The target is a DUF1311 domain-containing protein from Jiella.

Target sequence: MRKFVSILVPLLVLAQPAGAAGPAVAADVDALKACITTAGDNPEDCIETVVDPCIDGLSAESEEGVNGCYDREAEAWDAILNETYKMALKDAASFDEEISANGGEAEAAGSLKKAQRAWIAFRDAECDRLYNRNIDGTIRFTAYASCQNRLTAERAIALGKSDEPM

Starting minibinder: VELTPEQERYEARILIRKILRQVRIEDEDDDDDDINFSTFSLSDEEAEELIERYARRHGVSAAELYAAYRAAR

Predicted complex (target, then binder):
Amino acid sequence: MRKFVSILVPLLVLAQPAGAAGPAVAADVDALKACITTAGDNPEDCIETVVDPCIDGLSAESEEGVNGCYDREAEAWDAILNETYKMALKDAASFDEEISANGGEAEAAGSLKKAQRAWIAFRDAECDRLYNRNIDGTIRFTAYASCQNRLTAERAIALGKSDEPM
Amino acid sequence: VELTPEQERYEARILIRKILRQVRIEDEDDDDDDINFSTFSLSDEEAEELIERYARRHGVSAAELYAAYRAAR
């Protein structure tokens, strides 16, 4: 009595989906953070440090390949920005709670949310402006991708510096 | 200027990403702990929800927006 060999055949497909971008984004995020840490007074010099070697690695420097390189770096800066924003929001909420506990009133968290929404609207409008300024050529896509990358990087850097009370 | 099919797909991607971010900006009551403009970080379910919201809010076809989203990914 008793030996079930229940072979649960785990048909976990051995092939990973080709669209798994998580490890590649994490490597780019780590590289950009390392650049910022060592940049001293010039963290903006880290902008395009993923783009430049990405373009150099293209078998042919097509516009589509270049645009993809900007989108790749922008995804990494977006991840850094969202992480920075979450920490800044948590710190701002803690600050408001401390002020409230002392009988004061503050909206550091609420004003940070408003500032971030306004910044997203600004970035998209400014990059739209550059897109439309170049509407007569396919360079408009590169102008847009470059703008999205640069403004996202600048916001991530600036928010990381200026979130704390003076 | 005349676009290649790849360039047309890239243009559609720009538009769809912008539409998805616009919905997030318009929703003042949303928890925005995760502000994200990249389609790489949105699941298809998240994109579908934002497309449905945009379509209701602006009186446009959700089906047409889904077609553009799928063509652009």

All structures and binding effects below were predicted by computation, not measured.

## Variant 1

For Q7S+I35M+F37Y, we'd expect weaker binding than for the starting design, which remained the parent. In the binder's first helix, S7 kept the hydrogen bond to target E64 but lost the packing against E64 and F141. In the binder's loop, M35 only grazed target Y85, while Y37 reached target I120. The lost packing may have outweighed that gain.

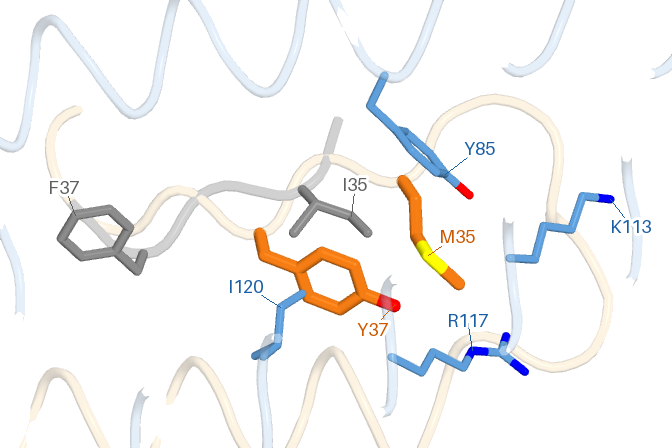
F37Y and I35M near target Y85 and I120, with old side chains gray, new ones orange and target residues blue. Each close-up shows one of several predicted models, with close polar atoms joined by dashes; some don't hold up in repeat predictions, and the text doesn't count them.

## Variant 2

I25L+F37Y was expected to leave affinity about intact. Binder L25, in the first helix, still lay against target I120 and A121, and added packing and a backbone hydrogen bond with R117. Binder Y37 settled against target R117 and I120. These extra contacts brought no evident benefit, and the parent stayed.

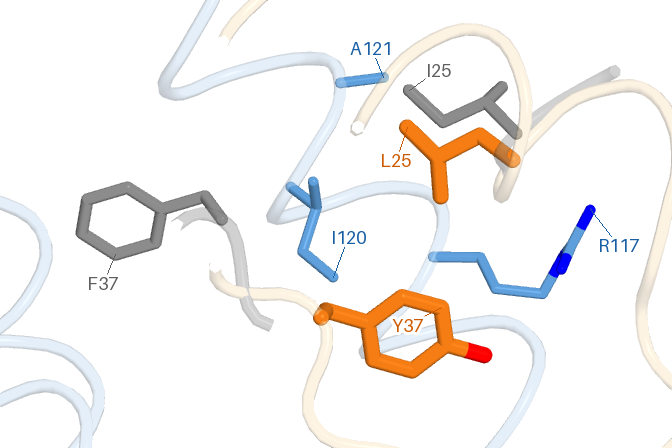
F37Y and I25L beside target R117, I120 and A121.

## Variant 3

Once E11L+I14P+E28D+D44P was made, the predicted interaction was severely undermined, with no reliable bound arrangement. Binder E11 had hydrogen-bonded to target Y131 and paired with R140, neither of which leucine can do. Prolines also entered both the first and second helices and may have distorted them.

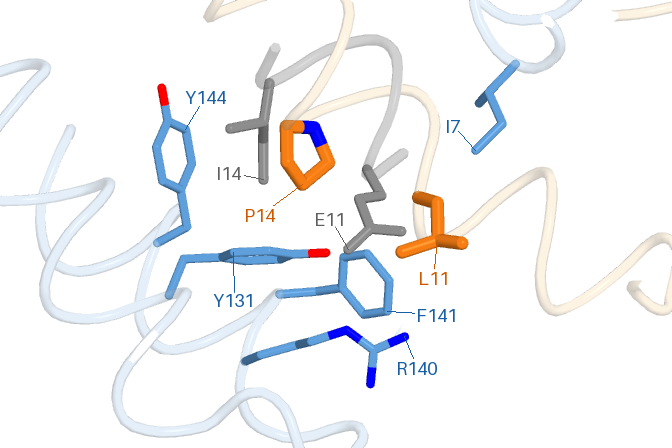
E11L and I14P with target Y131, R140, F141 and Y144.

## Variant 4

Carrying I14V+N36Q, the modelled complex appeared less stable than the parent's. Binder V14 still met target Y144, and loop position 36 still only brushed target N82. The binder shifted, perhaps because valine fills less space, but the contacts don't clearly explain the decline.

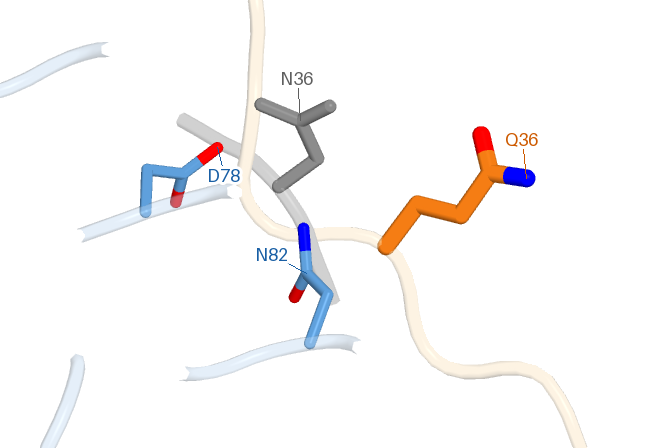
N36Q near target D78 and N82.

## Variant 5

For E28D+I35E+F40Q, we'd expect binding to be weaker than the parent's. Loop residue 35 moved from target Y85 to L89, Q40 stayed against target E75, and D28 lost a marginal contact with target R117. Making two hydrophobic loop residues polar plausibly reduced the benefit of burying them.

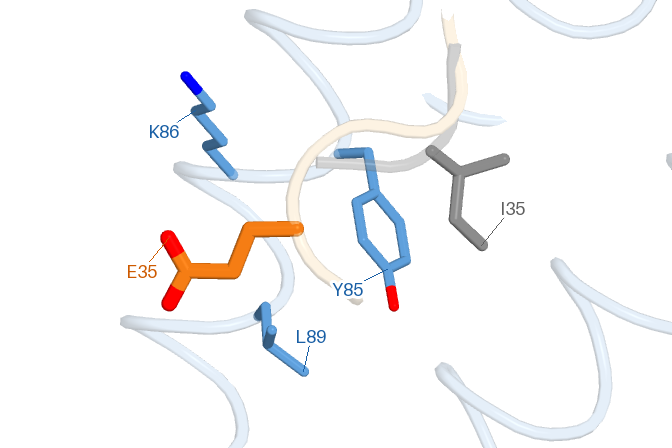
I35E near target Y85, K86 and L89.

## Variant 6

Y10R+F37M+S38K was expected to raise affinity, and this variant became the parent. Where binder Y10 had hydrogen-bonded to target D71, R10 formed salt bridges with both E64 and D71, a natural match for that acidic patch.

Loop positions 37 and 38 had only skimmed target D78. Now the flexible M37 nestled among target Y85, Q116 and I120, and K38 made a backbone hydrogen bond with target N82. The binder shifted, and its T39 gained hydrogen bonds to target D78, although its Q7 lost the one to target E64. Helix and loop may both have contributed.

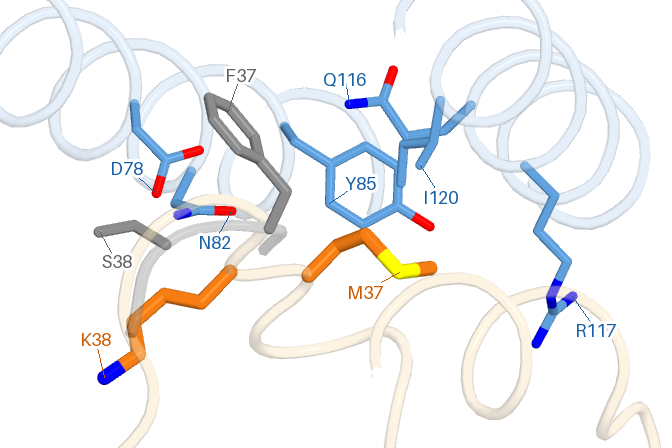
F37M and S38K among target D78, N82, Y85, Q116 and I120.

## Variant 7

With I25Y+D27K+K38N in place, the predicted interaction was undermined. Binder Y25 kept target A121 but lost R117 and I120, while K27 and N38 found no lasting partner. Binder T39 also let go of target D78 and I120, suggesting that the loop had loosened.

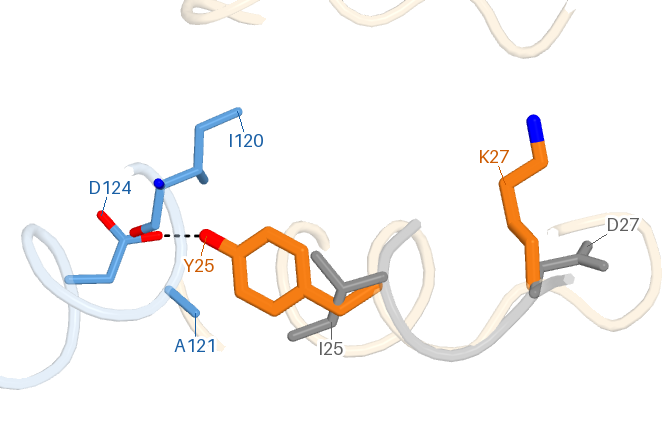
I25Y and D27K near target I120, A121 and D124.

## Variant 8

Carrying R13K+F40I, the computed complex appeared less stable than the parent's. Binder K13 gained a salt bridge to target D71. The smaller I40 kept target A74 and D78 but no longer reached E75 or Q148, and binder I25 lost target R117. Reduced packing was a possible cause.

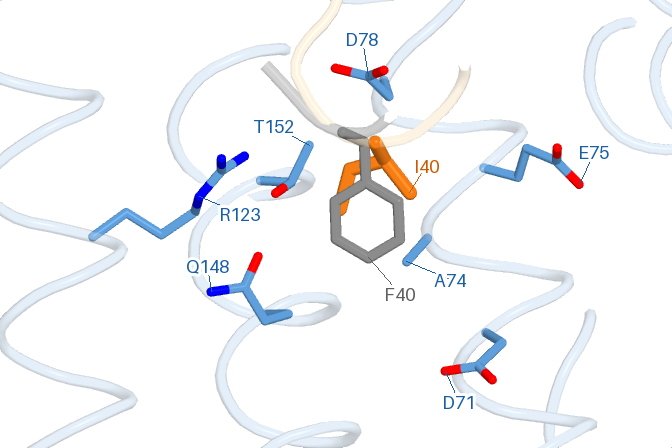
F40I with target A74, E75, D78 and Q148.

## Variant 9

For Q7W+I35E+F40E, we'd expect far weaker binding than the parent's. No dependable complex emerged, so explanations are tentative. Tryptophan may have crowded the site Q7 occupied against target E64 and F141, and E40 would have placed a negative charge beside target E75 and D78.

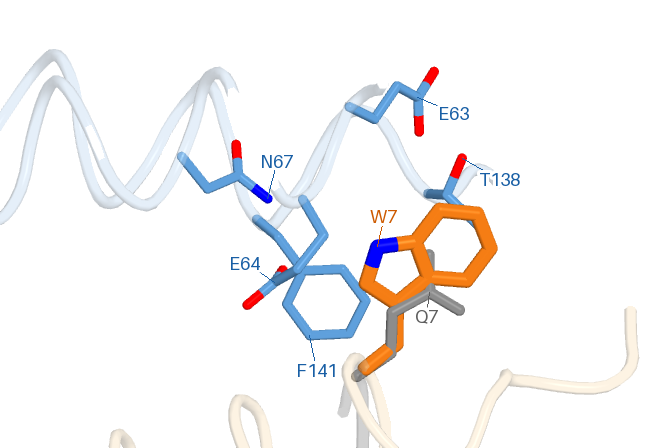
Q7W near target E63, E64, N67 and F141.

## Variant 10

I14V+K18F+I25V+M37F was expected to lower affinity sharply, and the binder could not be placed with confidence. K18F removed the charge that had paired with target D128. The valines trimmed side chains resting on target Y144 and around I120, while F37 put a rigid ring where methionine had fitted. Any of these could have contributed.

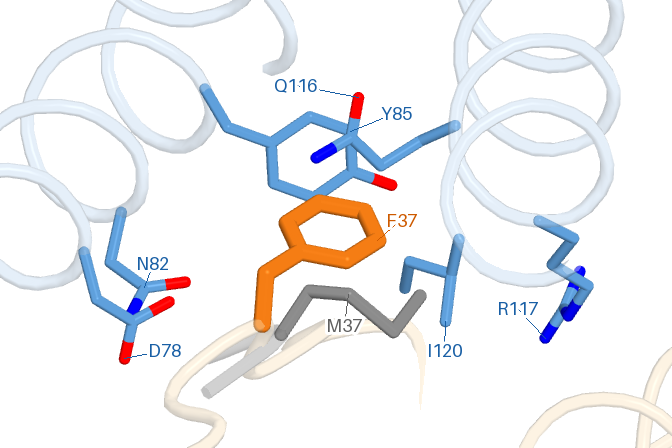
M37F overlaid on the parent's pose, near target Y85, Q116 and I120.

## Variant 11

Once V1M+K18H was made, the predicted interaction was roughly preserved. Binder H18 gave up the salt bridge to target D128 but packed against D124, D128 and Y144 and hydrogen-bonded to Y144, which may have compensated. Binder position 1 remained peripheral. Neither replacement was kept.

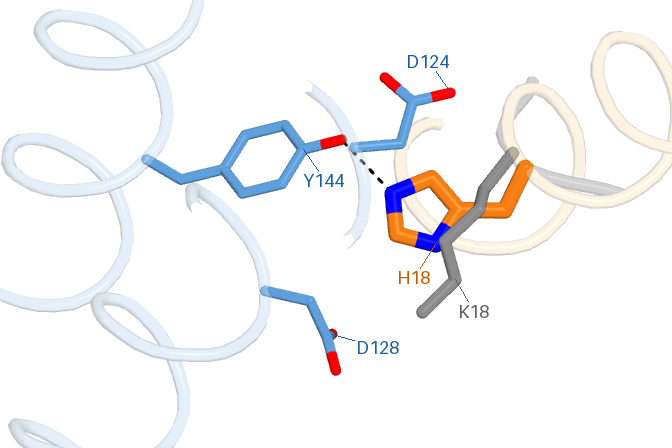
K18H beside target D124, D128 and Y144.

## Variant 12

Carrying E6K+I25D+M37Y, the modelled complex appeared less stable than the parent's. Binder K6 removed a like-charge pairing with target E64, and Y37 kept methionine's partners while adding target R117. However, D25 left the target's R117, I120 and A121 patch, probably because a short, charged side chain covers nonpolar surface poorly.

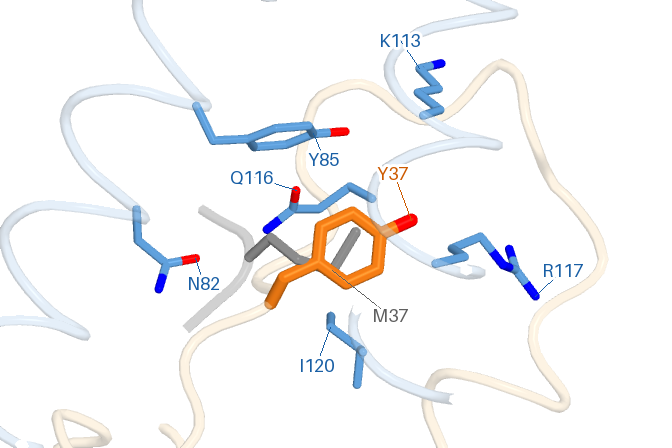
M37Y among target Y85, Q116, R117 and I120.

## Variant 13

For R24E+I25D+K38A, we'd expect weaker binding than the parent's. Neither E24 nor D25 held onto the target, and A38 lost target N82. The binder shifted and its T39 released target D78 and I120. Variant 7 showed the same release, but both changed positions 25 and 38 together, leaving the cause unresolved.

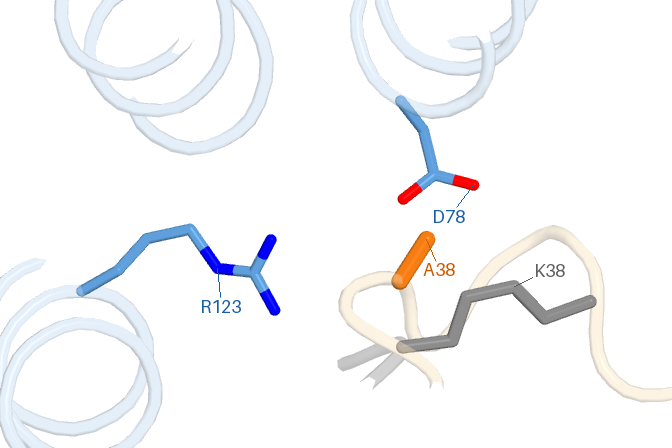
K38A near target D78 and R123.

## Variant 14

E11I+I14P was expected to lower affinity drastically, and gave no trustworthy binding geometry. In the parent, these helix positions had engaged target Y131, R140, F141 and Y144. As in variant 3, the loss of glutamate's polar bonds could not be separated from proline's likely damage to the helix.

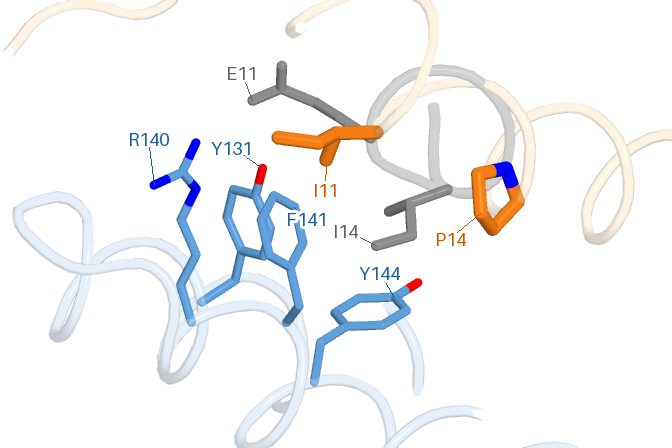
E11I and I14P overlaid on the parent's pose, near target Y131, R140, F141 and Y144.

## Variant 15

Once R13K+R24I was made, the predicted interaction was strengthened, giving a new parent. Binder K13 turned a glancing contact with target D71 into a salt bridge, while I24 stayed at the fringe, near target R117 and I120. Binder I14 gained packing with target Y131, and binder R21 with target I120 and D124, though binder E11 lost its salt bridge. R13K had also appeared in variant 8, so it did not guarantee a gain.

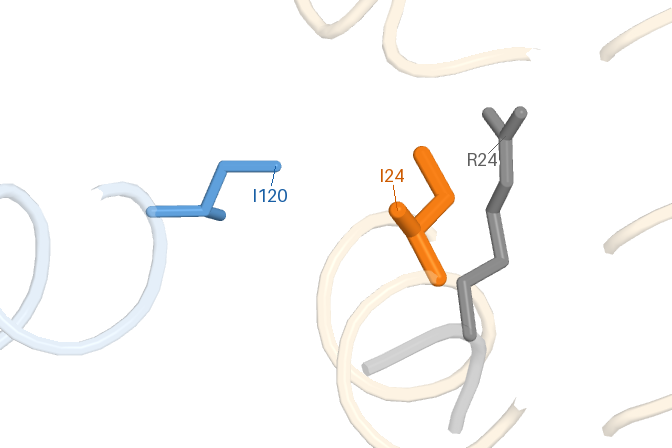
R24I near target I120.

## Variant 16

Carrying R21L+D32L+N36S+M37L, the computed complex appeared less stable than the parent's. Binder L21 lost arginine's salt bridge to target D124 and hydrogen bond to Y144, and L32 lost a salt bridge to target K113. Binder L37 no longer reached target R117, and S36 was marginal. The missing charge pairs offered a plausible explanation, although others formed elsewhere.

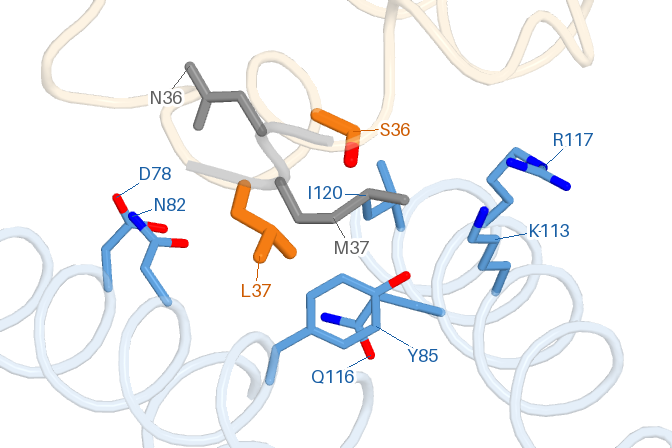
M37L and N36S near target N82, Y85, Q116, R117 and I120.

## Variant 17

For A12R+K18R+E28D+T39S, we'd expect binding to be weaker than the parent's. Binder R18 kept the salt bridge to target D128, and positions 12 and 28 had little or no contact. Binder S39 retained its bond to target R123 and its backbone bond with D78, but lost the other D78 hydrogen bond and the I120 packing. Threonine's methyl group may help seat the loop.

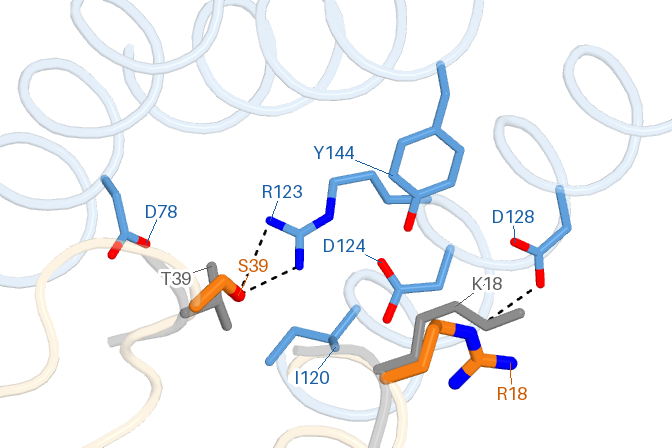
T39S and K18R with target D78, I120, R123 and D128.

## Variant 18

D34A+F40I was expected to leave affinity essentially intact, and the parent stayed. Binder A34 made only faint contact with target Y85 and L89. This time I40 kept target A74, E75 and D78 and exchanged Q148 for R123 and T152. Read alongside variant 8, this suggested that isoleucine's fit depends on the surrounding sequence.

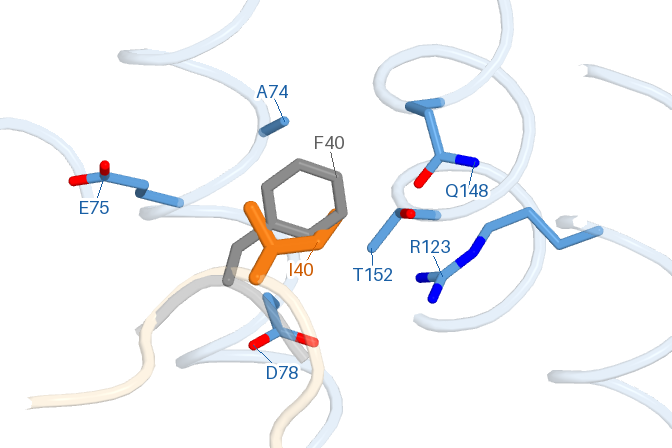
F40I among target A74, E75, D78, R123 and T152.

## Variant 19

With D34A+I35D+S41G+R73Q in place, the predicted interaction was strengthened, and all four replacements were kept. The contacts don't readily explain why. Binder A34, D35 and G41 only grazed the target, Q73 stayed clear of it, and S41's hydrogen bonds to target D78 disappeared. Binder R21 gained a hydrogen bond to target Q148, but binder K13 lost its salt bridge. Glycine might have relieved strain in the loop.

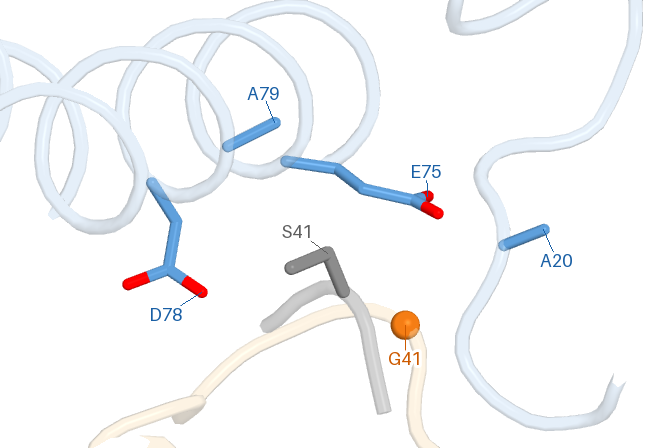
S41G near target E75, D78 and A79.

## The resulting design

Variant 19 was the best overall, with predicted binding far stronger than the starting design's. It carried Y10R+R13K+R24I+D34A+I35D+F37M+S38K+S41G+R73Q.

Final sequence: VELTPEQERREAKILIRKILRQVIIEDEDDDDDADNMKTFGLSDEEAEELIERYARRHGVSAAELYAAYRAAQ

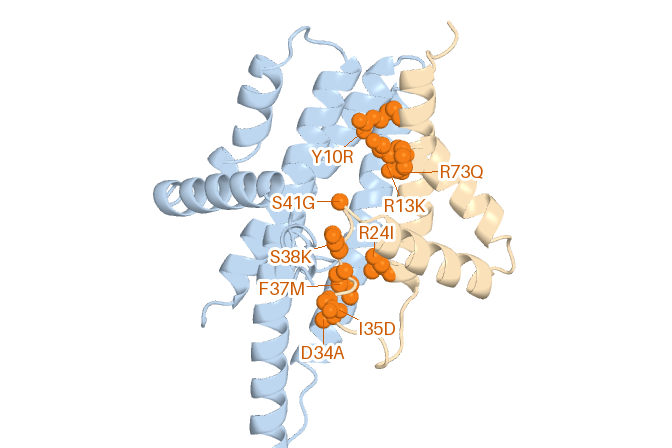
The final complex, with the target pale blue, the binder pale orange and side chains that differ from the start as orange spheres.

## What this target wants

Along the binder's first helix, the predictions favor positive side chains facing the target's acids: R10 against E64 and D71, R17 against D71, K18 against D128 and R21 against D124. Histidine also appeared workable at 18. They favor keeping binder E11 for target Y131 and R140, I14 for target Y131 and Y144, and isoleucine or leucine at 25 for target I120 and A121.

In the binder's loop, they favor flexible, hydrophobic M37 against target Y85, Q116 and I120, followed by K38, with T39 hydrogen-bonding to target D78 and R123. Binder position 40 seems to need a sizeable hydrophobic group, most dependably phenylalanine, against target A74, E75 and D78.

They argue against proline in the first helix, hydrophobic replacements for binder E11 or R21, valine at 14, aspartate or tyrosine at 25, and polar side chains at 40. Each of these was tried only alongside other replacements, so the individual penalties remain inferences.